The target is a DUF336-domain-containing protein from Dothideomycetidae.

Target sequence: MATRNVPMLSLEAARVAADAAEQKAKQMGMDFNIALVDATLHLLHFVRMPNAKLTSVQIAIDKAFTAAGHRAPTSTYQGKNFLPGGPAYGIHNSNGGRFMLIGGGIPIVVDGHTVGAIGVSTGTPAQDTECATAGIEAVEAFVKRKSGSKL

Starting binder: DDLDDIEVDAVRISRRDASGRAVTRIPLLFERDGRVVAYALIDIPAEVTDEDEIRRRMVAQLREQARKLAGSDPLRARYLELGAEALEEILAQ

Predicted starting complex, target first:
């Protein structure tokens, strides 16, 4: 076989993730930048809630890029290995400077495949992760949904 | 736009919360005309297995989340309240 199939996050699922993250943000009383990439690492869907930090627009996108590309939450990169003197210091310079070390990027995994990621930014890394997690859980429910289900 | 046309999809997933406690995580998707219009995430302690107790806790969490949304997103808050009302009808038998 000269080719292989790569499953990718659909735009419909990306909208579900962004809507759930936005709803969570409103419950938190905060505005965020919310970015979804697919497995190509390219931006698929983006929402800037009006009062989100403007300088965090690109940060949210780069969190999603990093989480999808490295297949791990961006919170993974907060340890001493990534500081001066650590064996992975300088990783933030890779990919044209887009490798994001700030928590708030989470890969979207379906059937063992990283199909994309969500990136959220404006708050603390913990707040960004809380908002992003709402998007992740909504997509997982979306994948597992059954037509016609009631409570 | 009849709110009786809202479908609620629920799944139950074994997870650990932020403190490491085992929970049953219940993401709820509120669908209208095949589109997701609202979402709720409910954690129930994993040791709670009685269906009526689970439903009572879901009602409480849905109403808490709706209350937090009422000022900023009254339509989504109303969908969450409808979910709580449906669960209460089930509990009342």
């Amino acid at each position: 076989m000269a080719t292989r199939n790569v499953p990718m996050l659909s735009l419909e699922a990306a909208r579900v993730a962004a809507d759930a993250a936005e709803q969570k943000a409103k419950q938190m009383g905060m505005d965020f930048n919310i970015a979804l990439v697919d497995a190509t690492l390219h931006l698929l869907h983006f929402v800037r809630m009006p009062n989100a930090k403007l300088t965090s627009v690109q940060i949210a996108i780069d969190k999603a890029f990093t989480a999808a590309g490295h297949r791990a939450p961006t919170s993974t990169y907060q340890g001493k290995n990534f500081l001066p003197g650590g064996p992975a210091y300088g990783i933030h310079n890779s990919n044209g400077g887009r490798f994001m070390l700030i928590g708030g990027g989470i890969p979207i995994v379906v059937d063992g495949h990283t199909v994309g990621a969500i990136g959220v930014s404006t708050g603390t890394p913990a707040q960004d992760t809380e908002c992003a997690t709402a998007g992740i859980e909504a997509v997982e429910a979306f994948v597992k949904r059954k037509s016609g289900s009631k409570l | 736009d009849d709110l009786d046309d809202i479908e609620v999809d629920a799944v139950r997933i074994s997870r650990r919360d932020a403190s490491g406690r085992a929970v049953t995580r219940i993401p709820l998707l509120f669908e209208r005309d095949g589109r997701v219009v609202a979402y709720a995430l409910i954690d129930i302690p994993a040791e709670v297995t009685d269906e009526d107790e689970i439903r009572r806790r879901m009602v409480a969490q849905l109403r808490e989340q709706a209350r937090k949304l009422a000022g900023s997103d009254p339509l989504r808050a109303r969908y969450l309240e409808l979910g709580a009302e449906a669960l209460e009808e089930i509990l009342a038998q």

All structures and binding effects here are computed estimates, untested by experiment.

Problem: The first step gives the binder tyrosine in place of Asp9, on strand 1, and glutamate in place of Asp73, in a loop. Asp9 lies against the target's Arg145, and Asp73 forms a salt bridge with its Lys26. What happens?

Solution: Computed binding is essentially unchanged, so the starting design remains the baseline. Tyr9 adds contacts with the target's Lys146 and Lys150, and Glu73 keeps the bridge. Contacts lost elsewhere may offset the gains.

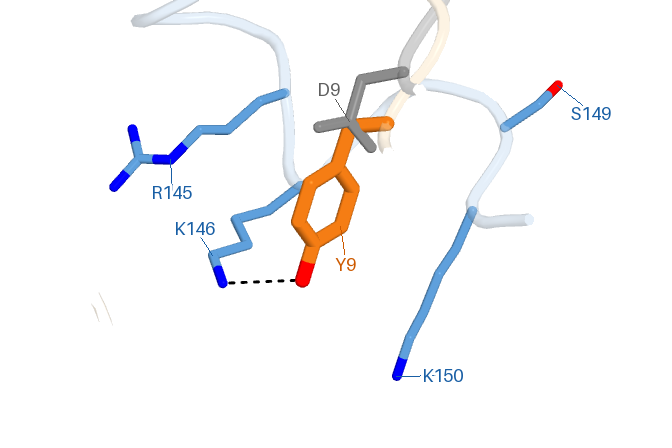
Tyrosine in place of Asp9 near target Arg145, Lys146 and Lys150, with the old side chain gray, the new one orange and target residues blue. Dashes in these pictures mark polar contacts in a single prediction; a bond that most other predictions lack is treated as absent in the text.

Problem: The binder's Gly34 (loop) and Gln65 (helix 1) only graze the target's Glu12 and Gln27, respectively. What comes of histidine in place of Gly34 and tyrosine in place of Gln65?

Solution: The predicted effect is strongly negative, and both are dropped. No reliable bound structure emerges, leaving the cause unclear.

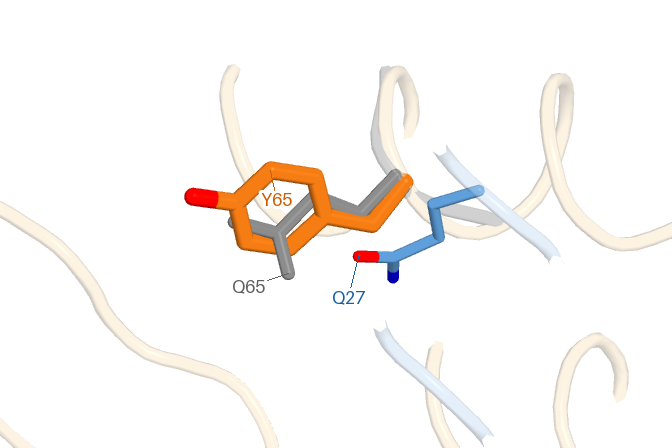
Tyrosine in place of Gln65, overlaid on the baseline pose by target Gln27.

Problem: On binder strand 1, Val11 contacts the target's Ala141 and Lys144; on strand 2, Glu31 brushes its Arg145. How do leucine in place of Val11 and aspartate in place of Glu31 fare?

Solution: The predicted effect is neutral, and the baseline stands. Leu11 trades the target's Ala141 for Glu140. Asp31 bridges to Arg145 while binder Asp9 loses that partner, suggesting an even exchange.

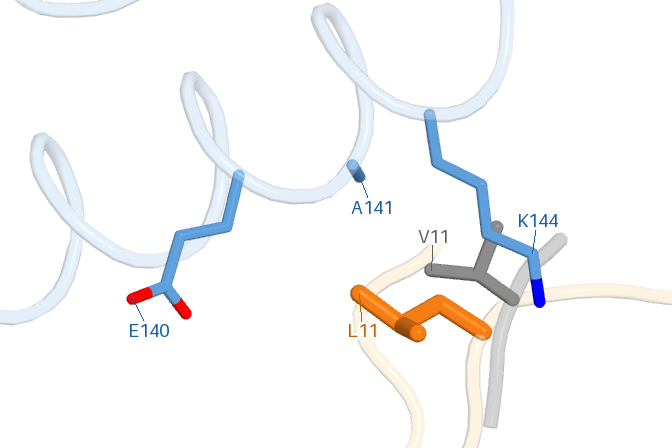
Leucine in place of Val11, with target Glu140, Ala141 and Lys144.

Problem: This step puts arginine in place of Pro27 (strand 2) and leucine in place of Tyr39 (strand 3). The proline rests on the target's Ala141. The tyrosine contacts its Ala20, Glu137 and Ala138, with a backbone hydrogen bond to Gln23. How does binding respond?

Solution: Computed binding goes down sharply, with no dependable pose, and neither mutation is kept. A charge may suit the alanine surface poorly, or leucine may cover too little of it.

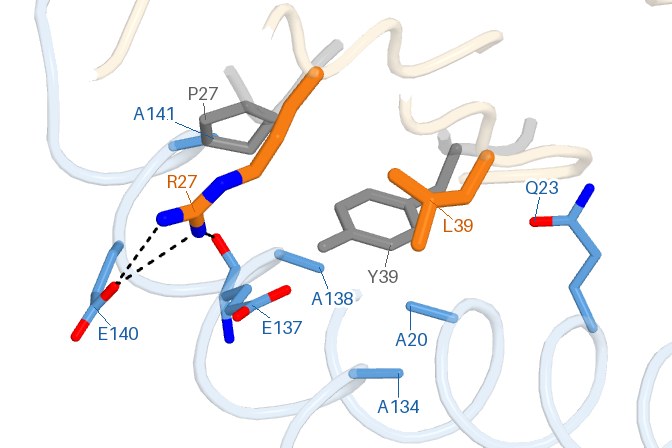
Leucine in place of Tyr39 and arginine in place of Pro27, near target Ala20, Ala138 and Ala141.

Problem: Binder Val11 meets the target's Ala141 and Lys144, while Val36, on strand 3, meets its Val16 and Phe142. What about phenylalanine in place of Val11 and isoleucine in place of Val36?

Solution: Computed binding goes up substantially, and this becomes the baseline. Phe11 keeps both partners, Ile36 keeps Phe142, and binder Tyr39 gains the target's Val16, Asp19 and Gln23 while leaving Glu137. Larger nonpolar groups probably fill the interface better, though neither mutation can be credited alone.

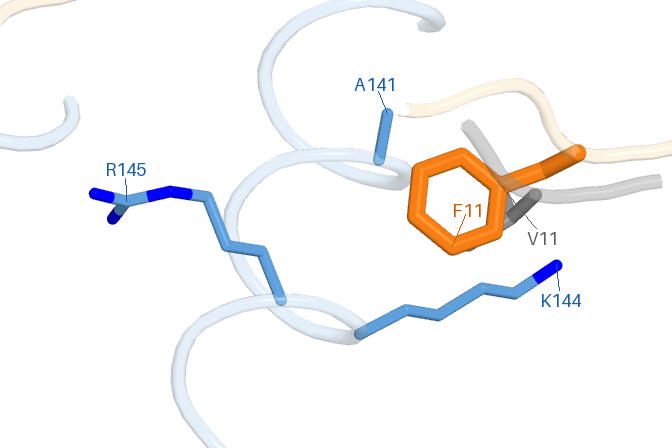
Phenylalanine in place of Val11, with target Ala141, Lys144 and Arg145.

Problem: Ile13, on binder strand 1, skims the target's Glu137, Glu140 and Lys144. Pro27 now sits against its Glu137 and Ala141. What follows from leucine in place of Ile13 and isoleucine in place of Pro27?

Solution: The pair is expected to help and joins the baseline, although binder Arg15 loses its bridge to the target's Glu140. Leu13 settles against Glu140 and Lys144, presumably on their hydrocarbon stems. Ile27 keeps proline's partners and may suit a strand better.

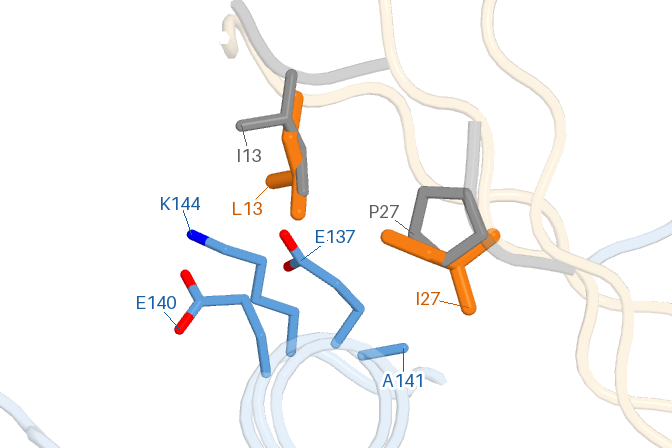
Leucine in place of Ile13 and isoleucine in place of Pro27, with target Glu137, Glu140, Ala141 and Lys144.

Problem: Binder Leu29, on strand 2, touches the target's Ala141, and Tyr39 spans its Val16, Asp19, Ala20, Gln23 and Ala138. What is the effect of glutamine in place of Leu29 and lysine in place of Tyr39?

Solution: These mutations are expected to hurt badly and are discarded. No credible complex is predicted, plausibly because polar groups now face a largely nonpolar surface.

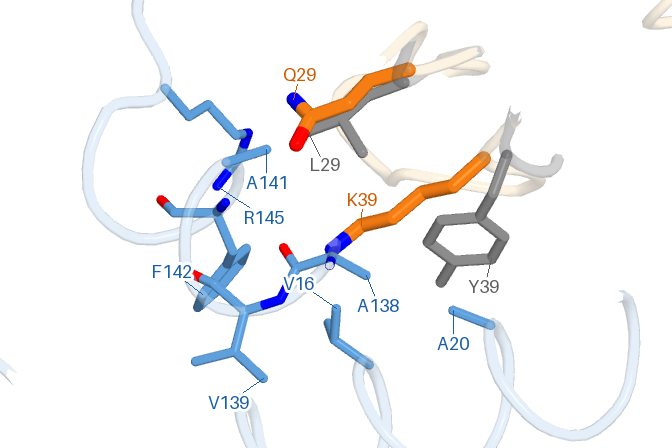
Lysine in place of Tyr39 and glutamine in place of Leu29, overlaid on the baseline pose near target Val16, Ala20, Ala138 and Ala141.

Problem: Along binder strand 3, Ile36 contacts the target's Phe142 and Leu41 its Glu137. What do histidine in place of Ile36 and phenylalanine in place of Leu41 do?

Solution: Computed binding goes down steeply, so the baseline holds. The binder shifts: His36 hydrogen-bonds to the target's Glu12 and Asp19, Phe41 meets Gln27, and Leu13 leaves Glu140 and Lys144. The new bonds apparently cannot repay the disrupted packing.

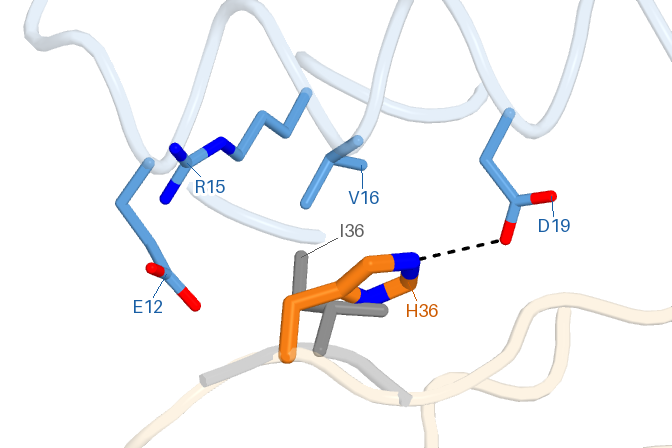
Histidine in place of Ile36 near target Glu12, Val16 and Asp19, with the old binder overlaid on the new pose.

Problem: Binder Val8, on strand 1, touches the target's Leu151. Leu69, on helix 1, lies across its Gln23, Lys26 and Gln27. How do phenylalanine in place of Val8 and isoleucine in place of Leu69 compare?

Solution: The predicted effect is heavily negative, and both are rejected. Phe8 finds no stable partner, and Ile69 loses Gln23. Shape seems to matter even when side chains stay nonpolar.

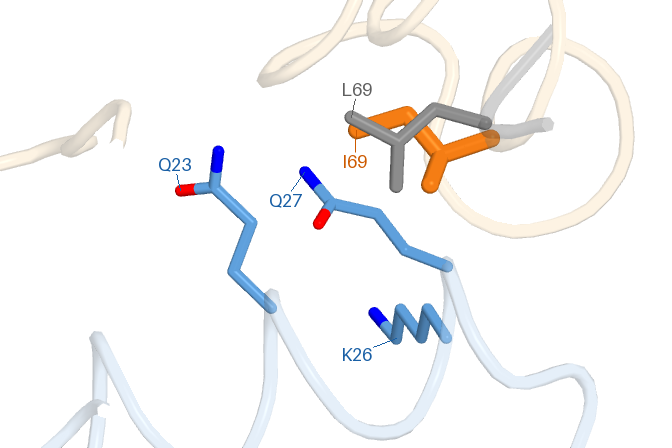
Isoleucine in place of Leu69, with target Gln23, Lys26 and Gln27.

Problem: This step brings isoleucine in place of Ser72 (helix 1), which brushes the target's Lys26, and methionine in place of Leu87 (helix 2), which contacts its Leu151. Which way does binding move?

Solution: Computed binding goes down a long way, leaving the baseline intact. Ile72 lies against Lys26, but Met87 has no lasting hold on the target. Losing the Leu151 contact may outweigh the gain.

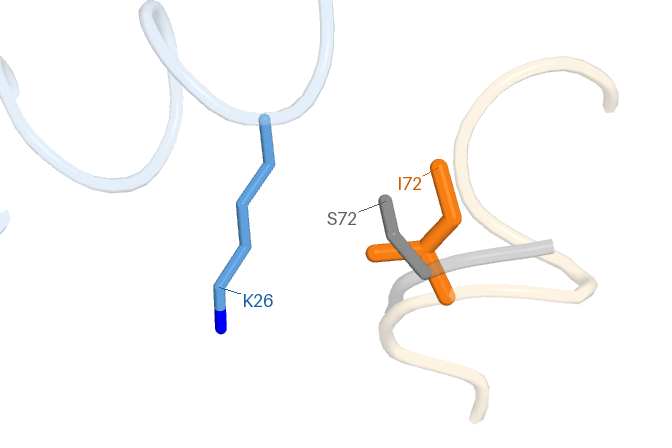
Isoleucine in place of Ser72, beside target Lys26.

Problem: Binder Arg25, on strand 2, forms a salt bridge with the target's Glu137. Arg76, on helix 2, contacts its Gln23, close to the like-charged Lys26. What comes of tyrosine in place of Arg25 and glutamine in place of Arg76?

Solution: The pair is expected to hurt greatly and is set aside. No trustworthy pose remains. Removing the bridge may cost more than easing the repulsion saves.

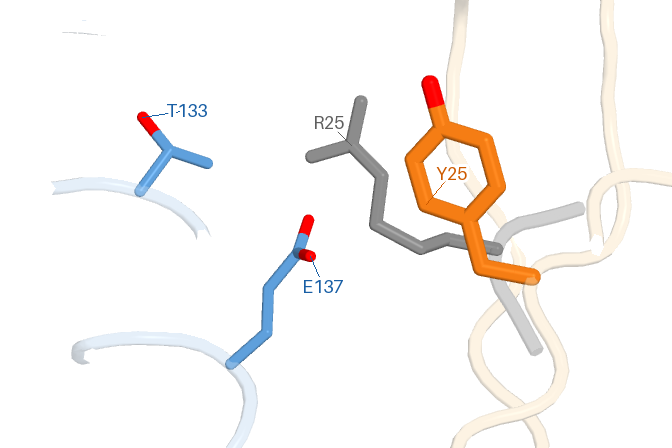
Tyrosine in place of Arg25, with target Thr133 and Glu137.

Problem: In the baseline, binder Asp9 hydrogen-bonds to the backbone of the target's Ser149, and Glu31 bridges to its Arg145. What happens with asparagine in place of Asp9 and phenylalanine in place of Glu31?

Solution: A large negative effect is predicted, so neither stays. Asn9 only grazes Ser149, and Phe31 contacts Arg145 without a charge pair. Removing two acids beside this positively charged tail is a likely cause.

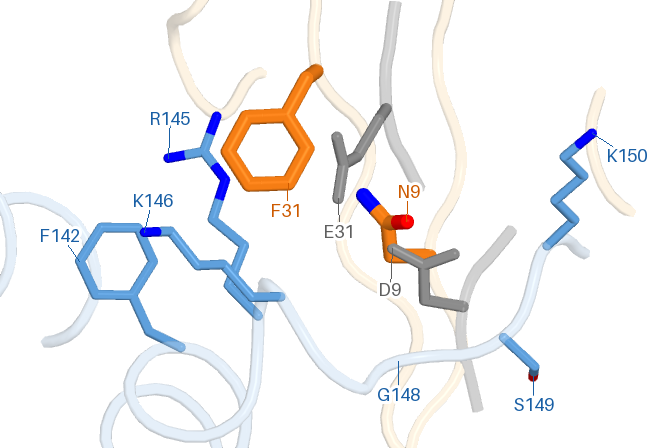
Asparagine in place of Asp9 and phenylalanine in place of Glu31, near target Arg145 and Ser149.

Problem: Binder Phe11 covers the target's Ala141, Lys144 and Arg145, and Glu31 pairs with that arginine. How do isoleucine in place of Phe11 and isoleucine in place of Glu31 fare?

Solution: Computed binding goes down drastically, without a convincing pose, and the baseline is retained. The lost ring, the lost salt bridge or both could be responsible.

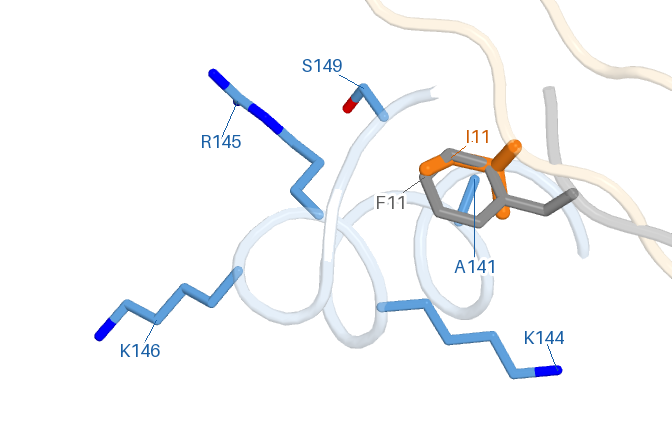
Isoleucine in place of Phe11, near target Ala141, Lys144 and Arg145.

Problem: Binder Leu13 rests on the target's Glu140 and Lys144, while Asp73 pairs with its Lys26. What follows from arginine in place of Leu13 and glutamine in place of Asp73?

Solution: Both are dropped, as the predicted effect is strongly negative. Arg13 bridges to Glu140 but sits near the positive Lys144, and Gln73 hardly reaches Lys26. Repulsion and the lost Lys26 bridge probably outweigh the new pairing.

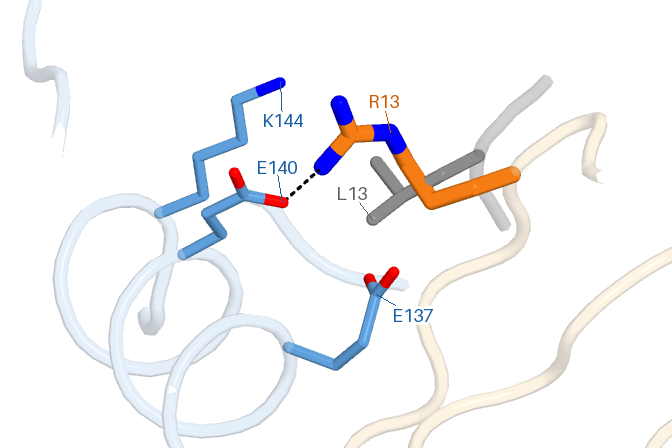
Arginine in place of Leu13, with target Glu137, Glu140 and Lys144.

Problem: This step puts lysine in place of Leu29, which touches the target's Ala141, and alanine in place of Asp73, the partner of its Lys26. What is the result?

Solution: The mutations are expected to hurt severely and are not kept. No reliable complex appears. Possibly the lysine is poorly suited to a nonpolar site, while alanine cannot form the bridge.

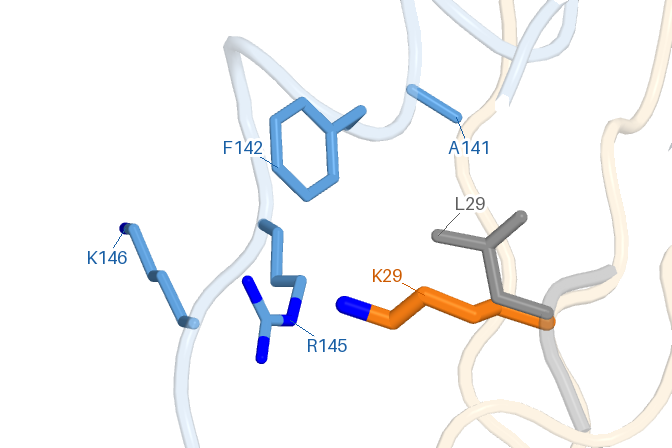
Lysine in place of Leu29, overlaid on the baseline pose near target Ala141, Phe142 and Arg145.

Problem: On binder helix 1, Lys68 contacts the target's Gln27, and Leu69 its Gln23, Lys26 and Gln27. What do aspartate in place of Lys68 and tyrosine in place of Leu69 do?

Solution: Computed binding goes down markedly, and the baseline stays. Asp68 has no consistent partner, and Tyr69 only skims Gln23 and Lys26. Aspartate may be too short and tyrosine too bulky for this helix face.

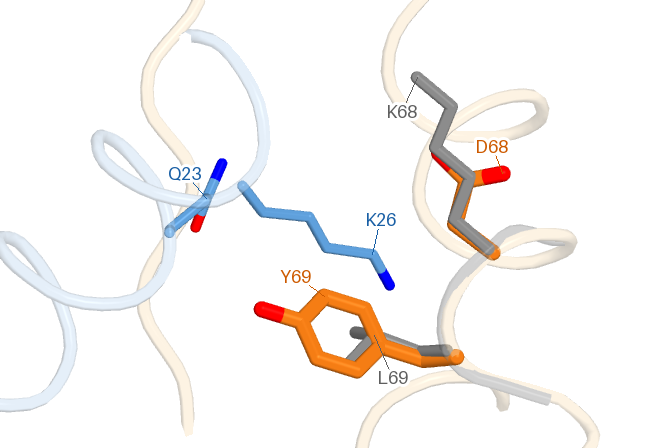
Tyrosine in place of Leu69 and aspartate in place of Lys68 near target Gln23 and Lys26, with the old binder overlaid on the new pose.

Problem: Binder Phe11 lies on the target's Ala141, Lys144 and Arg145, whereas Asp33, in a loop, has no regular target contact. What about valine in place of Phe11 and glycine in place of Asp33?

Solution: The predicted effect is large and negative, so both are discarded. Val11 reaches the same partners and Gly33 still has none, although some packing is lost elsewhere. Valine may bury less surface, or glycine may loosen the loop.

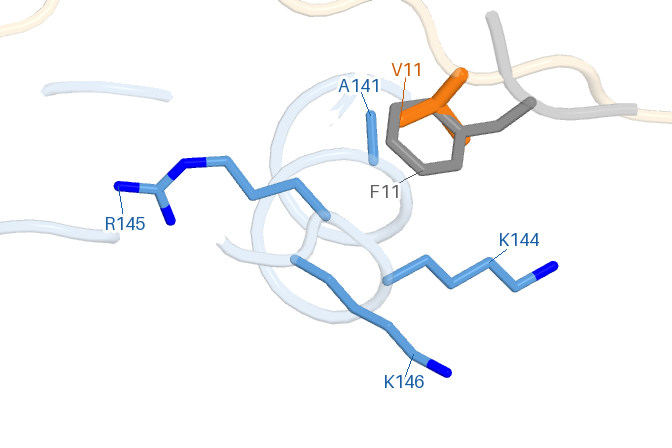
Valine in place of Phe11, near target Ala141, Lys144 and Arg145.

The best design carries Phe11, Leu13, Ile27 and Ile36, and its computed binding is far above that of the start.

Final binder: DDLDDIEVDAFRLSRRDASGRAVTRIILLFERDGRIVAYALIDIPAEVTDEDEIRRRMVAQLREQARKLAGSDPLRARYLELGAEALEEILAQ

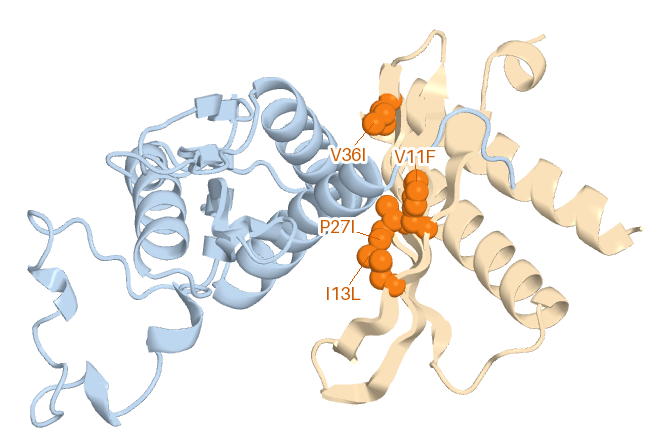
The final complex, with the target pale blue, the binder pale orange and mutated side chains as orange spheres.

The predictions favor a nonpolar strand face against the target's helices. That means an aromatic ring at binder position 11, aliphatic side chains at 13, 27, 29 and 36, and Tyr39 across the target's Val16, Ala20 and Ala138. Binder Leu69 fits the target's Gln23, Lys26 and Gln27, while Val8 and Leu87 hold its Leu151.

Around this core, the predictions favor complementary charges: binder Arg25 for the target's Glu137, and acids at 31 and 73 for its Arg145 and Lys26. They disfavor polar or charged groups in the nonpolar face, removal of those salt bridges, and reshaping at positions 8, 69 and 87. Since every mutation came paired with another, these preferences remain inferences.